# Designing a minibinder against a pentatricopeptide repeat protein

The target was a pentatricopeptide repeat-containing protein from Pentapetalae.

Target sequence: MMEMGVKPDHFTYATVLDTCANLVTIGLGKQIHAQIIKLELQSDVYICSTLVDMYSKYGNMYDSKLIFGKATNRDFVTWNAMICGYSQHGLGEEALQIFEDMIIENVTPKHATFISVLRACAHTGAGRKGIALFCLDVK

Starting binder sequence: PSRAERIVEREMYALIEEVAPVARALRRARDAGDRRALRARLERLLRRLEEILKELDRIRAENQ

Predicted structure:
């Protein structure tokens, strides 16, 4: 049961951010982000991954990259959100660089990651055919 | 913080707490009619929240 009369917790803020991302309420999303900074919740893993996804869905890959770069801990969701965001916005070379960094840091890609990588490979042309063939061979 | 600021902040927190369960209910809903109603409710809550946040910004600017 939610506790009334106290400041919302990081899970509640992450849910609101996710809602803003999915409904593309850009102004509100930015306002909620400002509140998160005031409450010093920005280092939370759920908050970080949700902010990356939100700005990606807004088409603001600059802010997504800044949040990603400042994160002290990056889970799979955060890595995948960056790769997917770059890939969906036609920034294939950027997506592939993040994928390579993900591998270097031993973060295991999942099905959604490979779909995004394949899209990025299609955008970048012949130089990335090896990555595309690797992704198609994944079980 | 001023009394007016505290009142608006409390309303902001209440709205944020109200959004979360509606958002979760929408994720679980399967019926198309239920989904439309929950989405409409969610959109109304988000509009109110945006207005409250603008009011809070206005109050804070006046208290500089």
């Amino acid at each position: 049961m939610m506790e009334m009369g106290v400041k919302p917790d990081h899970f509640t803020y992450a849910t609101v951010l996710d809602t803003c991302a999915n409904l593309v309420t850009i102004g509100l999303g930015k306002q909620i982000h400002a509140q998160i900074i005031k409450l010093e919740l920005q280092s939370d893993v759920y908050i970080c991954s949700t902010l990356v996804d939100m700005y990606s869905k807004y088409g603001n890959m600059y802010d997504s990259k800044l949040i990603f770069g400042k994160a002290t801990n990056r889970d799979f969701v955060t890595w995948n959100a960056m790769i997917c965001g770059y890939s969906q916005h036609g920034l294939g070379e950027e997506a592939l660089q993040i994928f390579e960094d993900m591998i270097i840091e031993n973060v295991t890609p999942k099905h959604a990651t490979f779909i995004s990588v394949l899209r990025a490979c299609a955008h970048t042309g012949a130089g990335r055919k090896g990555i595309a063939l690797f992704c198609l061979d994944v079980k | 913080p001023s009394r007016a600021e505290r009142i608006v902040e409390r309303e902001m927190y209440a709205l944020i707490e109200e959004v979360a369960p509606v958002a979760r209910a929408l994720r679980r809903a399967r019926d198309a009619g239920d989904r439309r109603a929950l989405r409409a409710r969610l959109e109304r809550l988000l509009r109110r929240l945006e207005e409250i946040l603008k009011e809070l910004d206005r109050i804070r600017a006046e208290n500089q």

All structures and binding effects described here were predicted by computation, and none was measured.

## Tyr13Trp and Glu43Tyr

When the binder took on Tyr13Trp and Glu43Tyr, its predicted engagement with the target was impaired. Binder Tyr13, in the first helix, had lain against Lys7 and Pro8 of a target loop, while Glu43, in the second helix, had only grazed target Leu23. The variant could not be placed reliably on the target, so either larger side chain may have been responsible. The starting design remained the incumbent.

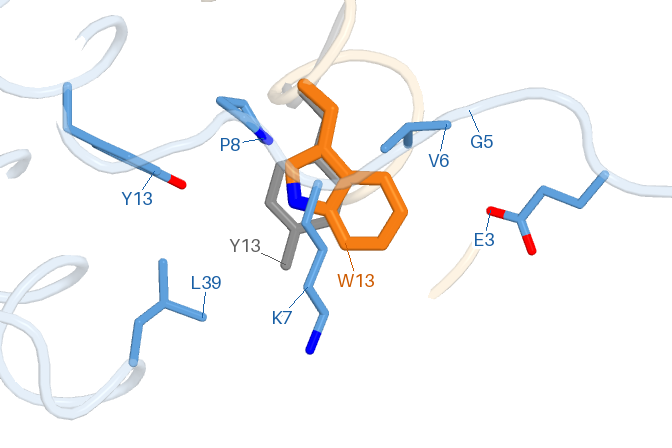
Tyr13Trp beside target Lys7 and Pro8, with the old side chain in gray, the new one in orange and the target's residues in blue. Only one of the repeated predictions is pictured each time, with dashes for its possible hydrogen bonds; some don't hold up in repeat predictions, and the text doesn't count them.

## Tyr13Glu, Glu17Met, Arg27Tyr and Leu49Val

Once Tyr13Glu, Glu17Met, Arg27Tyr and Leu49Val were introduced, the design became a weaker predicted binder. Binder Glu13 kept target Pro8 but lost Lys7, and Met17 met target Val6 and Pro8 instead of Met2 and Pro8. Tyr27, lacking arginine's positive charge, gave up a salt bridge to target Asp18. The shorter Val49 only brushed target Leu28 and Ile32, where leucine had packed against Leu28. Any of these losses could have contributed, and the changes were discarded.

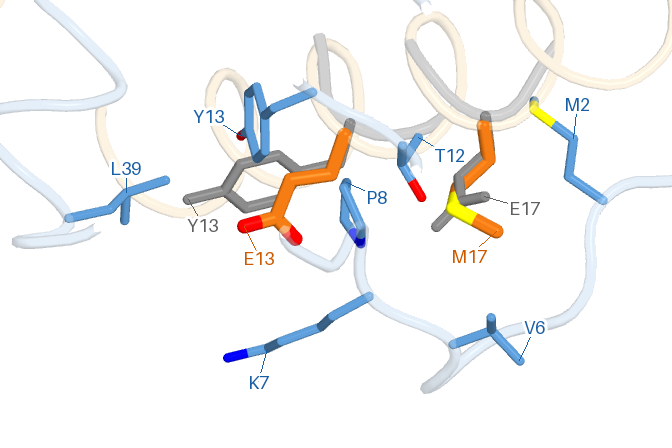
Glu17Met and Tyr13Glu near target Met2, Val6, Lys7 and Pro8.

## Leu46Met and Arg60Gln

With Leu46Met and Arg60Gln, the modelled association improved. Binder Met46, in the second helix, retained leucine's contacts with target Thr19 and Leu28 and also reached Cys20, as a longer, flexible nonpolar chain can. Binder Arg60 had stood close to the similarly charged target Lys38, whereas neutral Gln60 touched it lightly. Fuller packing and relief of repulsion were both plausible gains, and this design became the incumbent.

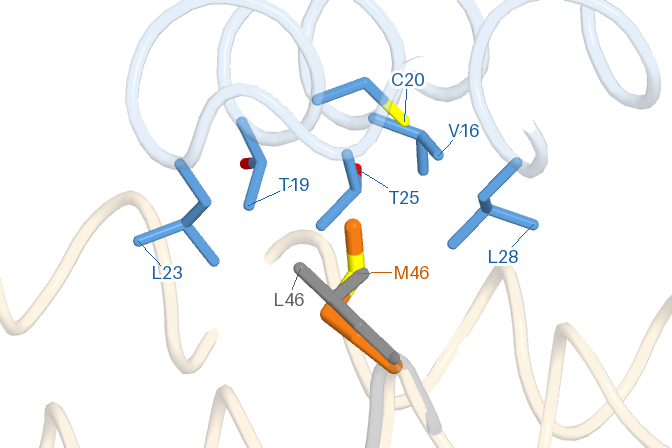
Leu46Met among target Thr19, Cys20 and Leu28.

## Arg10Ile, Val19Ile, Leu42Ile and Lys54Glu

When Arg10Ile, Val19Ile, Leu42Ile and Lys54Glu were tested, the prediction came out about level with the incumbent. Binder Ile10 packed against target Met4, where arginine had only skimmed Met2, but Ile42 loosened leucine's hold on target Thr19 and Leu23. Binder Ile19 met target Val16 as valine had, and position 54 stayed marginal to target Gln31 despite the reversed charge. Small gains and losses may have cancelled, and none of the changes was kept.

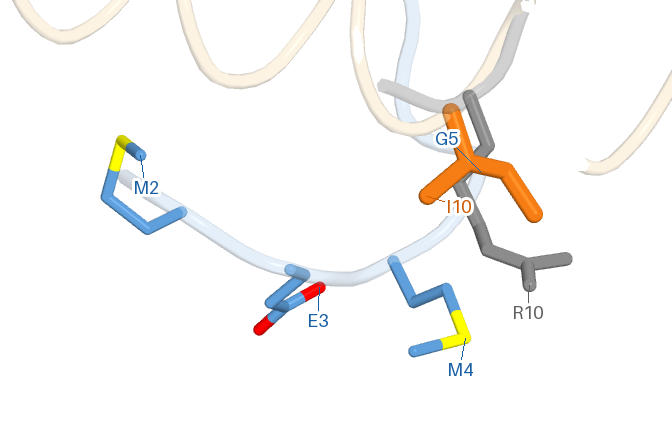
Arg10Ile beside target Met2 and Met4.

## Glu17Phe and Glu43Tyr

Following Glu17Phe and Glu43Tyr, the complex showed greatly impaired predicted binding. Binder Phe17 extended its contact from target Pro8 to Val6 and Lys7, and Tyr43 settled onto target Leu23. This added packing did not explain the decline. Glu43Tyr had now appeared in two unfavorable designs, although never alone, and the incumbent stood.

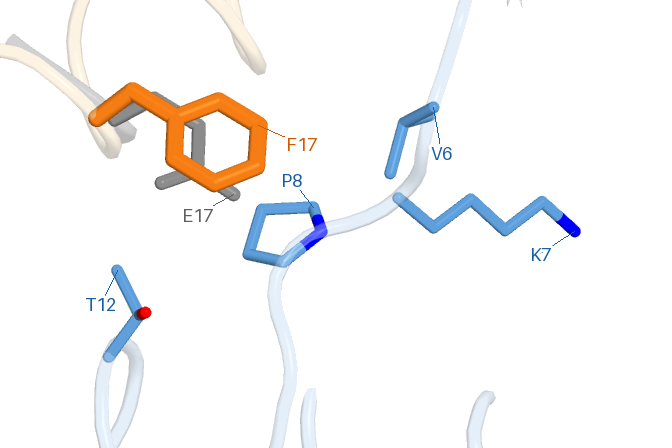
Glu17Phe against target Val6, Lys7 and Pro8.

## Arg10Ala, Glu17Phe, Met46Gln and Arg48Glu

When the binder took on Arg10Ala, Glu17Phe, Met46Gln and Arg48Glu, its computed engagement fell sharply. Binder Phe17 again spread over the target loop, and neither Ala10 nor Glu48 made a lasting contact. Binder Gln46 hydrogen-bonded to target Thr25 and lay against it and Leu28, but abandoned Thr19 and Cys20. A polar amide was probably a poor substitute for methionine on this largely nonpolar patch. A salt bridge from binder Asp57 to target Lys38 also appeared, but the design was rejected.

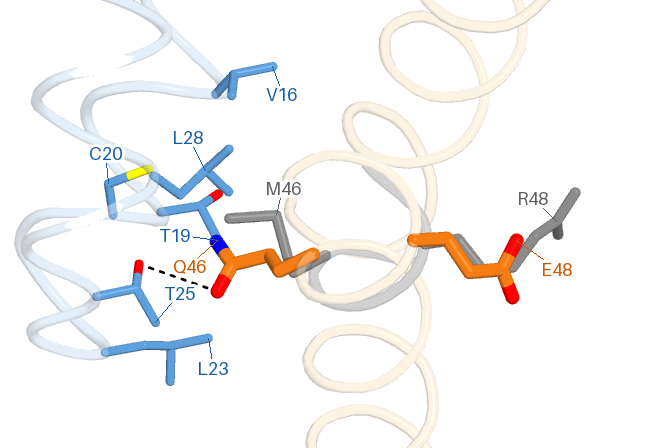
Met46Gln and Arg48Glu, shown with target Thr19, Cys20, Thr25 and Leu28.

## Arg10Tyr, Glu17Arg, Arg27Ile and Met46Arg

Once Arg10Tyr, Glu17Arg, Arg27Ile and Met46Arg were introduced, the design became a far weaker predicted binder. No dependable arrangement of the complex emerged, so only the old contacts offered clues. Binder Ile27 could not have kept the salt bridge to target Asp18, and Arg46 would have brought a charge to the patch around target Cys20 and Leu28. The changes at binder positions 10 and 17 may also have mattered. The incumbent was retained.

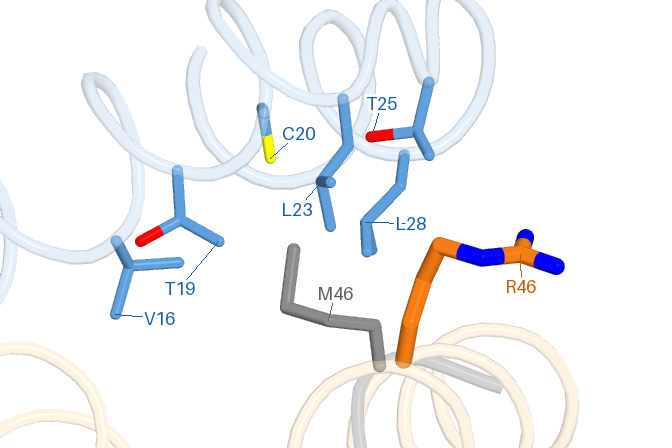
Met46Arg, laid onto the earlier design's pose, near target Thr19, Cys20 and Leu28.

## Ile16Leu and Leu42Val

With Ile16Leu and Leu42Val, the predicted association strengthened. Binder Leu16, in the first helix, kept isoleucine's packing against target Pro8 and Tyr13 and added Val16. Leucine branches farther from the backbone, which may have fitted this hydrophobic site better. Binder Val42 made only slight contact with target Thr19 and Leu23, suggesting that close packing there was dispensable, and binder Arg24 gained a hydrogen bond to target Thr15. Both changes passed into the new incumbent.

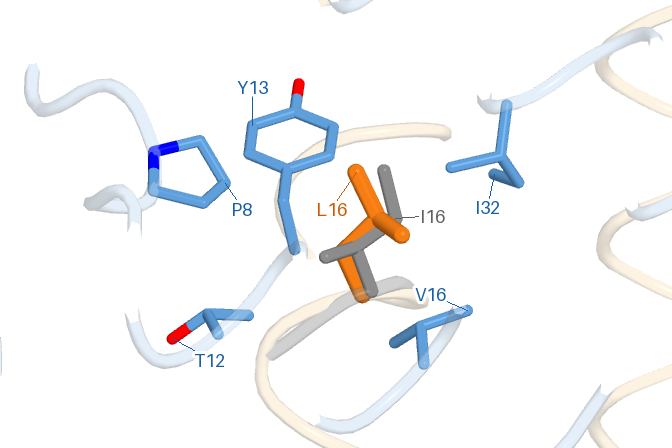
Ile16Leu among target Pro8, Tyr13 and Val16.

## Leu16Met, Arg39Ala, Met46His and Leu49Met

When Leu16Met, Arg39Ala, Met46His and Leu49Met were tested, the prediction came out far behind the incumbent. The binder found no convincing position on the target. Its Arg39 had only grazed target Leu23, but Leu16, Met46 and Leu49 had all packed against nonpolar target side chains. Disturbing these together, particularly with a rigid, polar histidine at 46, probably undermined the fit. Nothing was carried forward.

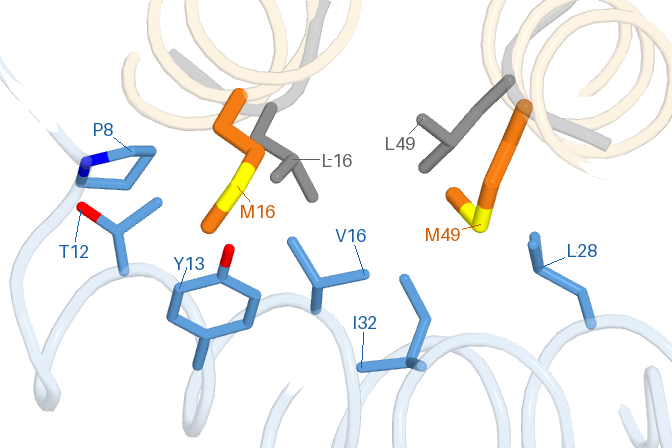
Leu16Met and Leu49Met, laid onto the earlier design's pose, near target Pro8, Tyr13, Val16 and Leu28.

## Glu17Phe and Leu53Ile

Following Glu17Phe and Leu53Ile, the complex showed essentially unchanged predicted binding. Binder Phe17 added target Lys7 to its contact with Pro8, while Ile53 kept target Gln31 but lost Gln35. The incumbent stayed. The result suggested that phenylalanine at 17 was tolerable and that its earlier companions had contributed to those steep declines.

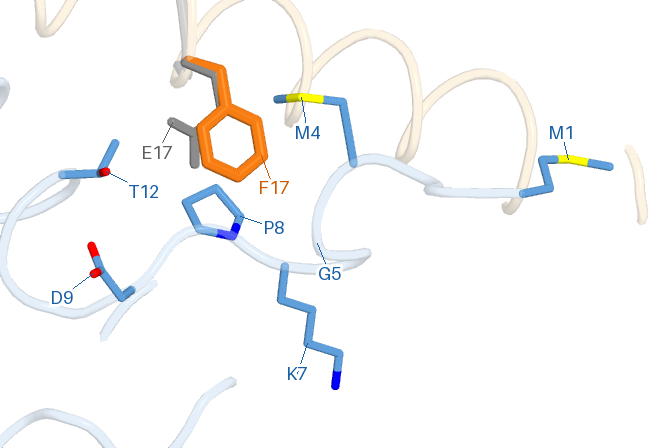
Glu17Phe beside target Lys7 and Pro8.

## Ala14Gly and Leu16Ala

When the binder took on Ala14Gly and Leu16Ala, its predicted engagement was severely impaired. The complex could not be modelled with confidence. Alanine at binder position 16 was presumably too short to fill the space among target Pro8, Tyr13 and Val16. Binder Ala14 had made no stable contact, but glycine could have weakened the helix itself. Both changes were dropped.

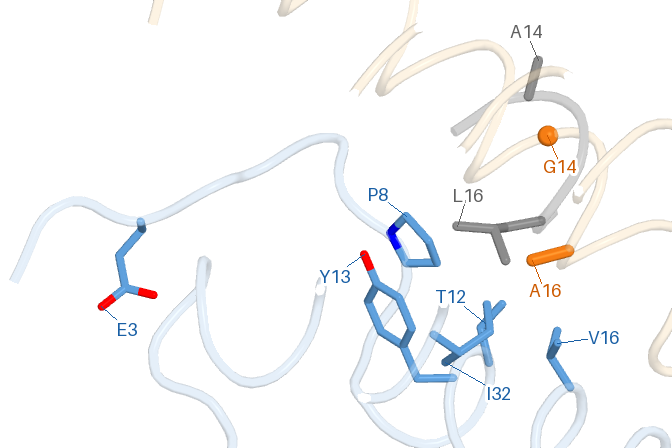
Leu16Ala and Ala14Gly, shown with target Pro8, Tyr13 and Val16.

## Tyr13Met, Glu17Val, Leu49Val and Leu53Phe

Once Tyr13Met, Glu17Val, Leu49Val and Leu53Phe were introduced, the design became a much weaker predicted binder. Binder Phe53 added target Leu28 and Ile32 to leucine's contacts with Gln31 and Gln35, but Val49 again drew back from Leu28. Binder Met13 and Val17 each packed only against target Pro8, while Leu16 lost Pro8 and Arg24 lost its bond to target Thr15. The bulky ring may have shifted the binder at the expense of its first helix, although no change was isolated. The incumbent remained.

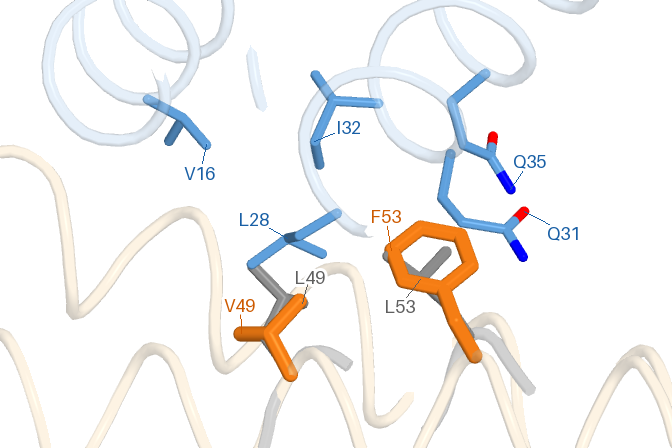
Leu53Phe and Leu49Val facing target Leu28, Gln31, Ile32 and Gln35.

## Arg10Lys and Leu16Arg

With Arg10Lys and Leu16Arg, the modelled association deteriorated greatly. No trustworthy binding geometry was found. Arg10Lys conserved the charge of a binder residue that had scarcely reached target Met4. Leu16Arg was therefore the likelier cause, since it put a long, charged chain where leucine had nestled against target Pro8, Tyr13 and Val16. The design was set aside.

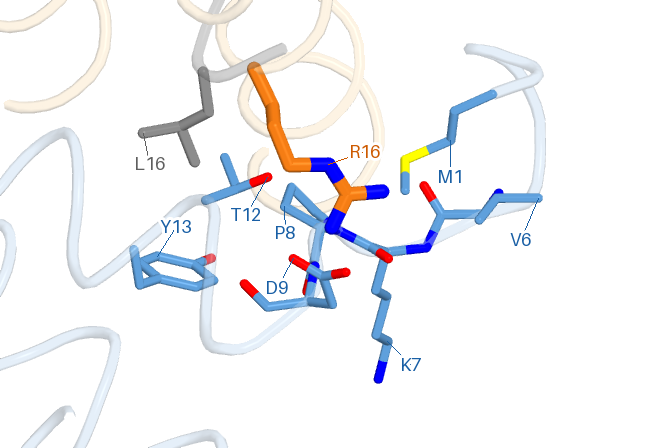
Leu16Arg, laid onto the earlier design's pose, near target Pro8 and Tyr13.

## Arg10Phe, Glu17Lys, Glu43Met and Leu56Asp

When Arg10Phe, Glu17Lys, Glu43Met and Leu56Asp were tested, the prediction came out behind the incumbent. Binder Phe10 packed against target Met4 and Gly5, Lys17 hydrogen-bonded to the backbone of target Val6, and Met43 rested on target Leu23. Binder Asp56, replacing a leucine that had brushed target Gln35, formed a salt bridge with target Lys38, while binder Gln60 lost a hydrogen bond to that lysine. These mostly added contacts did not account for the result, and the changes were not kept.

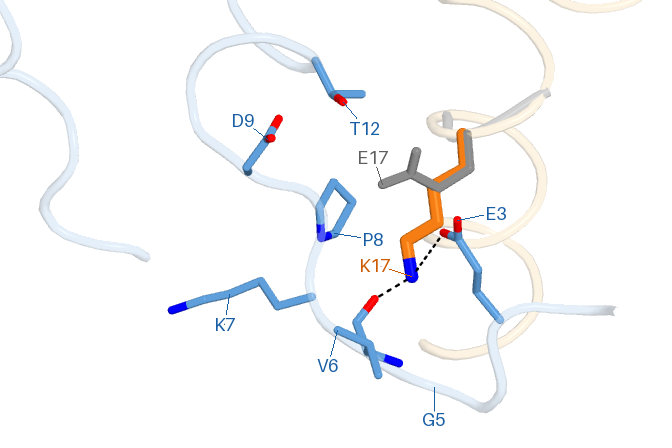
Glu17Lys beside target Val6 and Pro8.

## Tyr13Phe, Pro21Ala, Glu50Gln and Leu53Ile

Following Tyr13Phe, Pro21Ala, Glu50Gln and Leu53Ile, the complex showed improved predicted binding. Binder Phe13 covered target Lys7 and Pro8 without needing tyrosine's hydroxyl. Binder Gln50 hydrogen-bonded to target Gln31, which glutamate had only skirted, and Ile53 again kept Gln31 while losing Gln35. Binder Ala21 made no persistent contact, but removing proline may have regularized the first helix, where Glu17 now hydrogen-bonded to target Thr12. The credit could not be divided, and all four changes entered the incumbent.

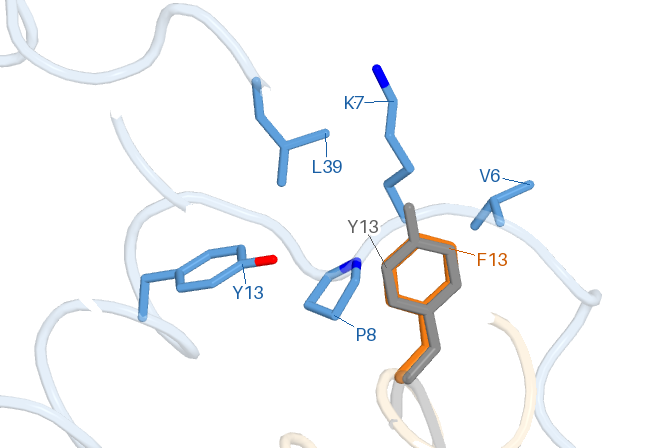
Tyr13Phe against target Lys7 and Pro8.

## Phe13Asp, Glu17Phe, Ala23Gly and Asp57Asn

When the binder took on Phe13Asp, Glu17Phe, Ala23Gly and Asp57Asn, its predicted engagement was enhanced. Binder Asp13 formed a salt bridge with target Lys7 and still packed against Pro8. Binder Phe17 gave up the hydrogen bond to target Thr12 but lay across Val6, Lys7, Pro8 and Thr12. The pair may have been complementary, with a ring covering the loop and an acid meeting its charge. Binder Gly23 only grazed target Thr19, Asn57 exchanged a salt bridge to target Lys38 for a hydrogen bond, and Arg24 lost its bond to target Thr15. All four changes were kept.

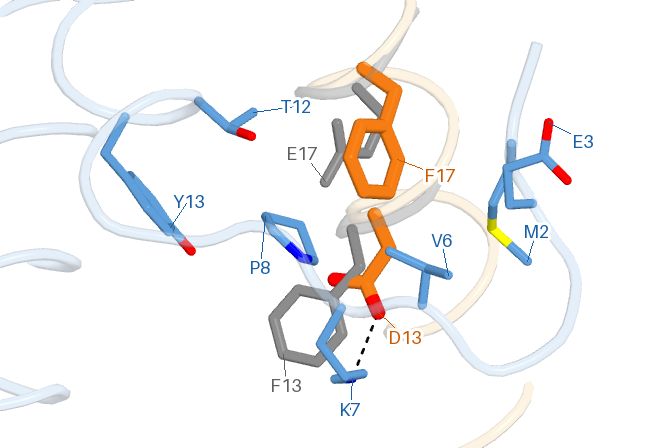
Glu17Phe and Phe13Asp beside target Val6, Lys7, Pro8 and Thr12.

## What the target wanted from a binder

That last design was the best overall, with a confidently modelled interface and predicted binding far better than at the start.

Final binder sequence: PSRAERIVEREMDALLFEVAAVGRALRRARDAGDRRALRARVERLMRRLQEIIKELNRIQAENQ

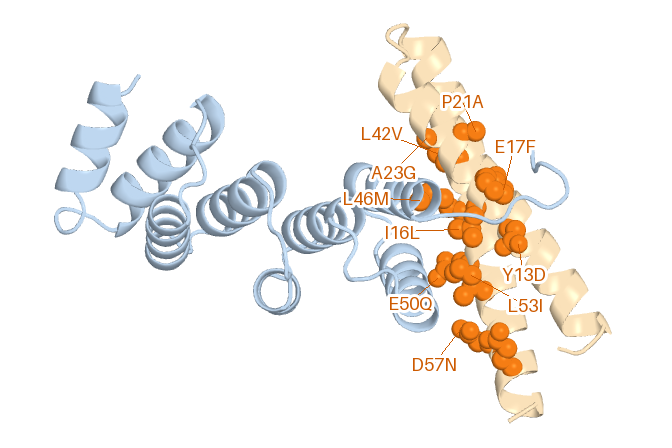
The whole final complex, with the target in pale blue, the binder in pale orange and the side chains that differ from the start as orange spheres.

The predictions favored a hydrophobic anchor on each binder helix: Leu16 against target Pro8, Tyr13 and Val16, and Met46 against target Thr19, Cys20, Thr25 and Leu28. Binder Val19, Ala20, Leu49 and Ile53 supported them by packing against target Val16, Thr15, Leu28 and Gln31, respectively.

At the target loop, the favored combination was binder Asp13 with Phe17. It depended on context, since phenylalanine also served at 13, a design with glutamate there fared worse, and Phe17 appeared with every kind of outcome. Elsewhere the predictions favored binder Arg27 opposite target Asp18, and neutral amides able to form hydrogen bonds: binder Gln50 with target Gln31, and binder Asn57 and Gln60 with target Lys38.

The predictions argued against alanine, methionine or arginine at binder position 16, polar or charged residues at 46, tyrosine or methionine at 43, and replacing Arg27 or Leu49. Because changes always came in groups, these preferences remained inferences. Added contacts at the margins did not reliably improve predicted binding, and every favored design kept well-fitting nonpolar side chains at both anchors.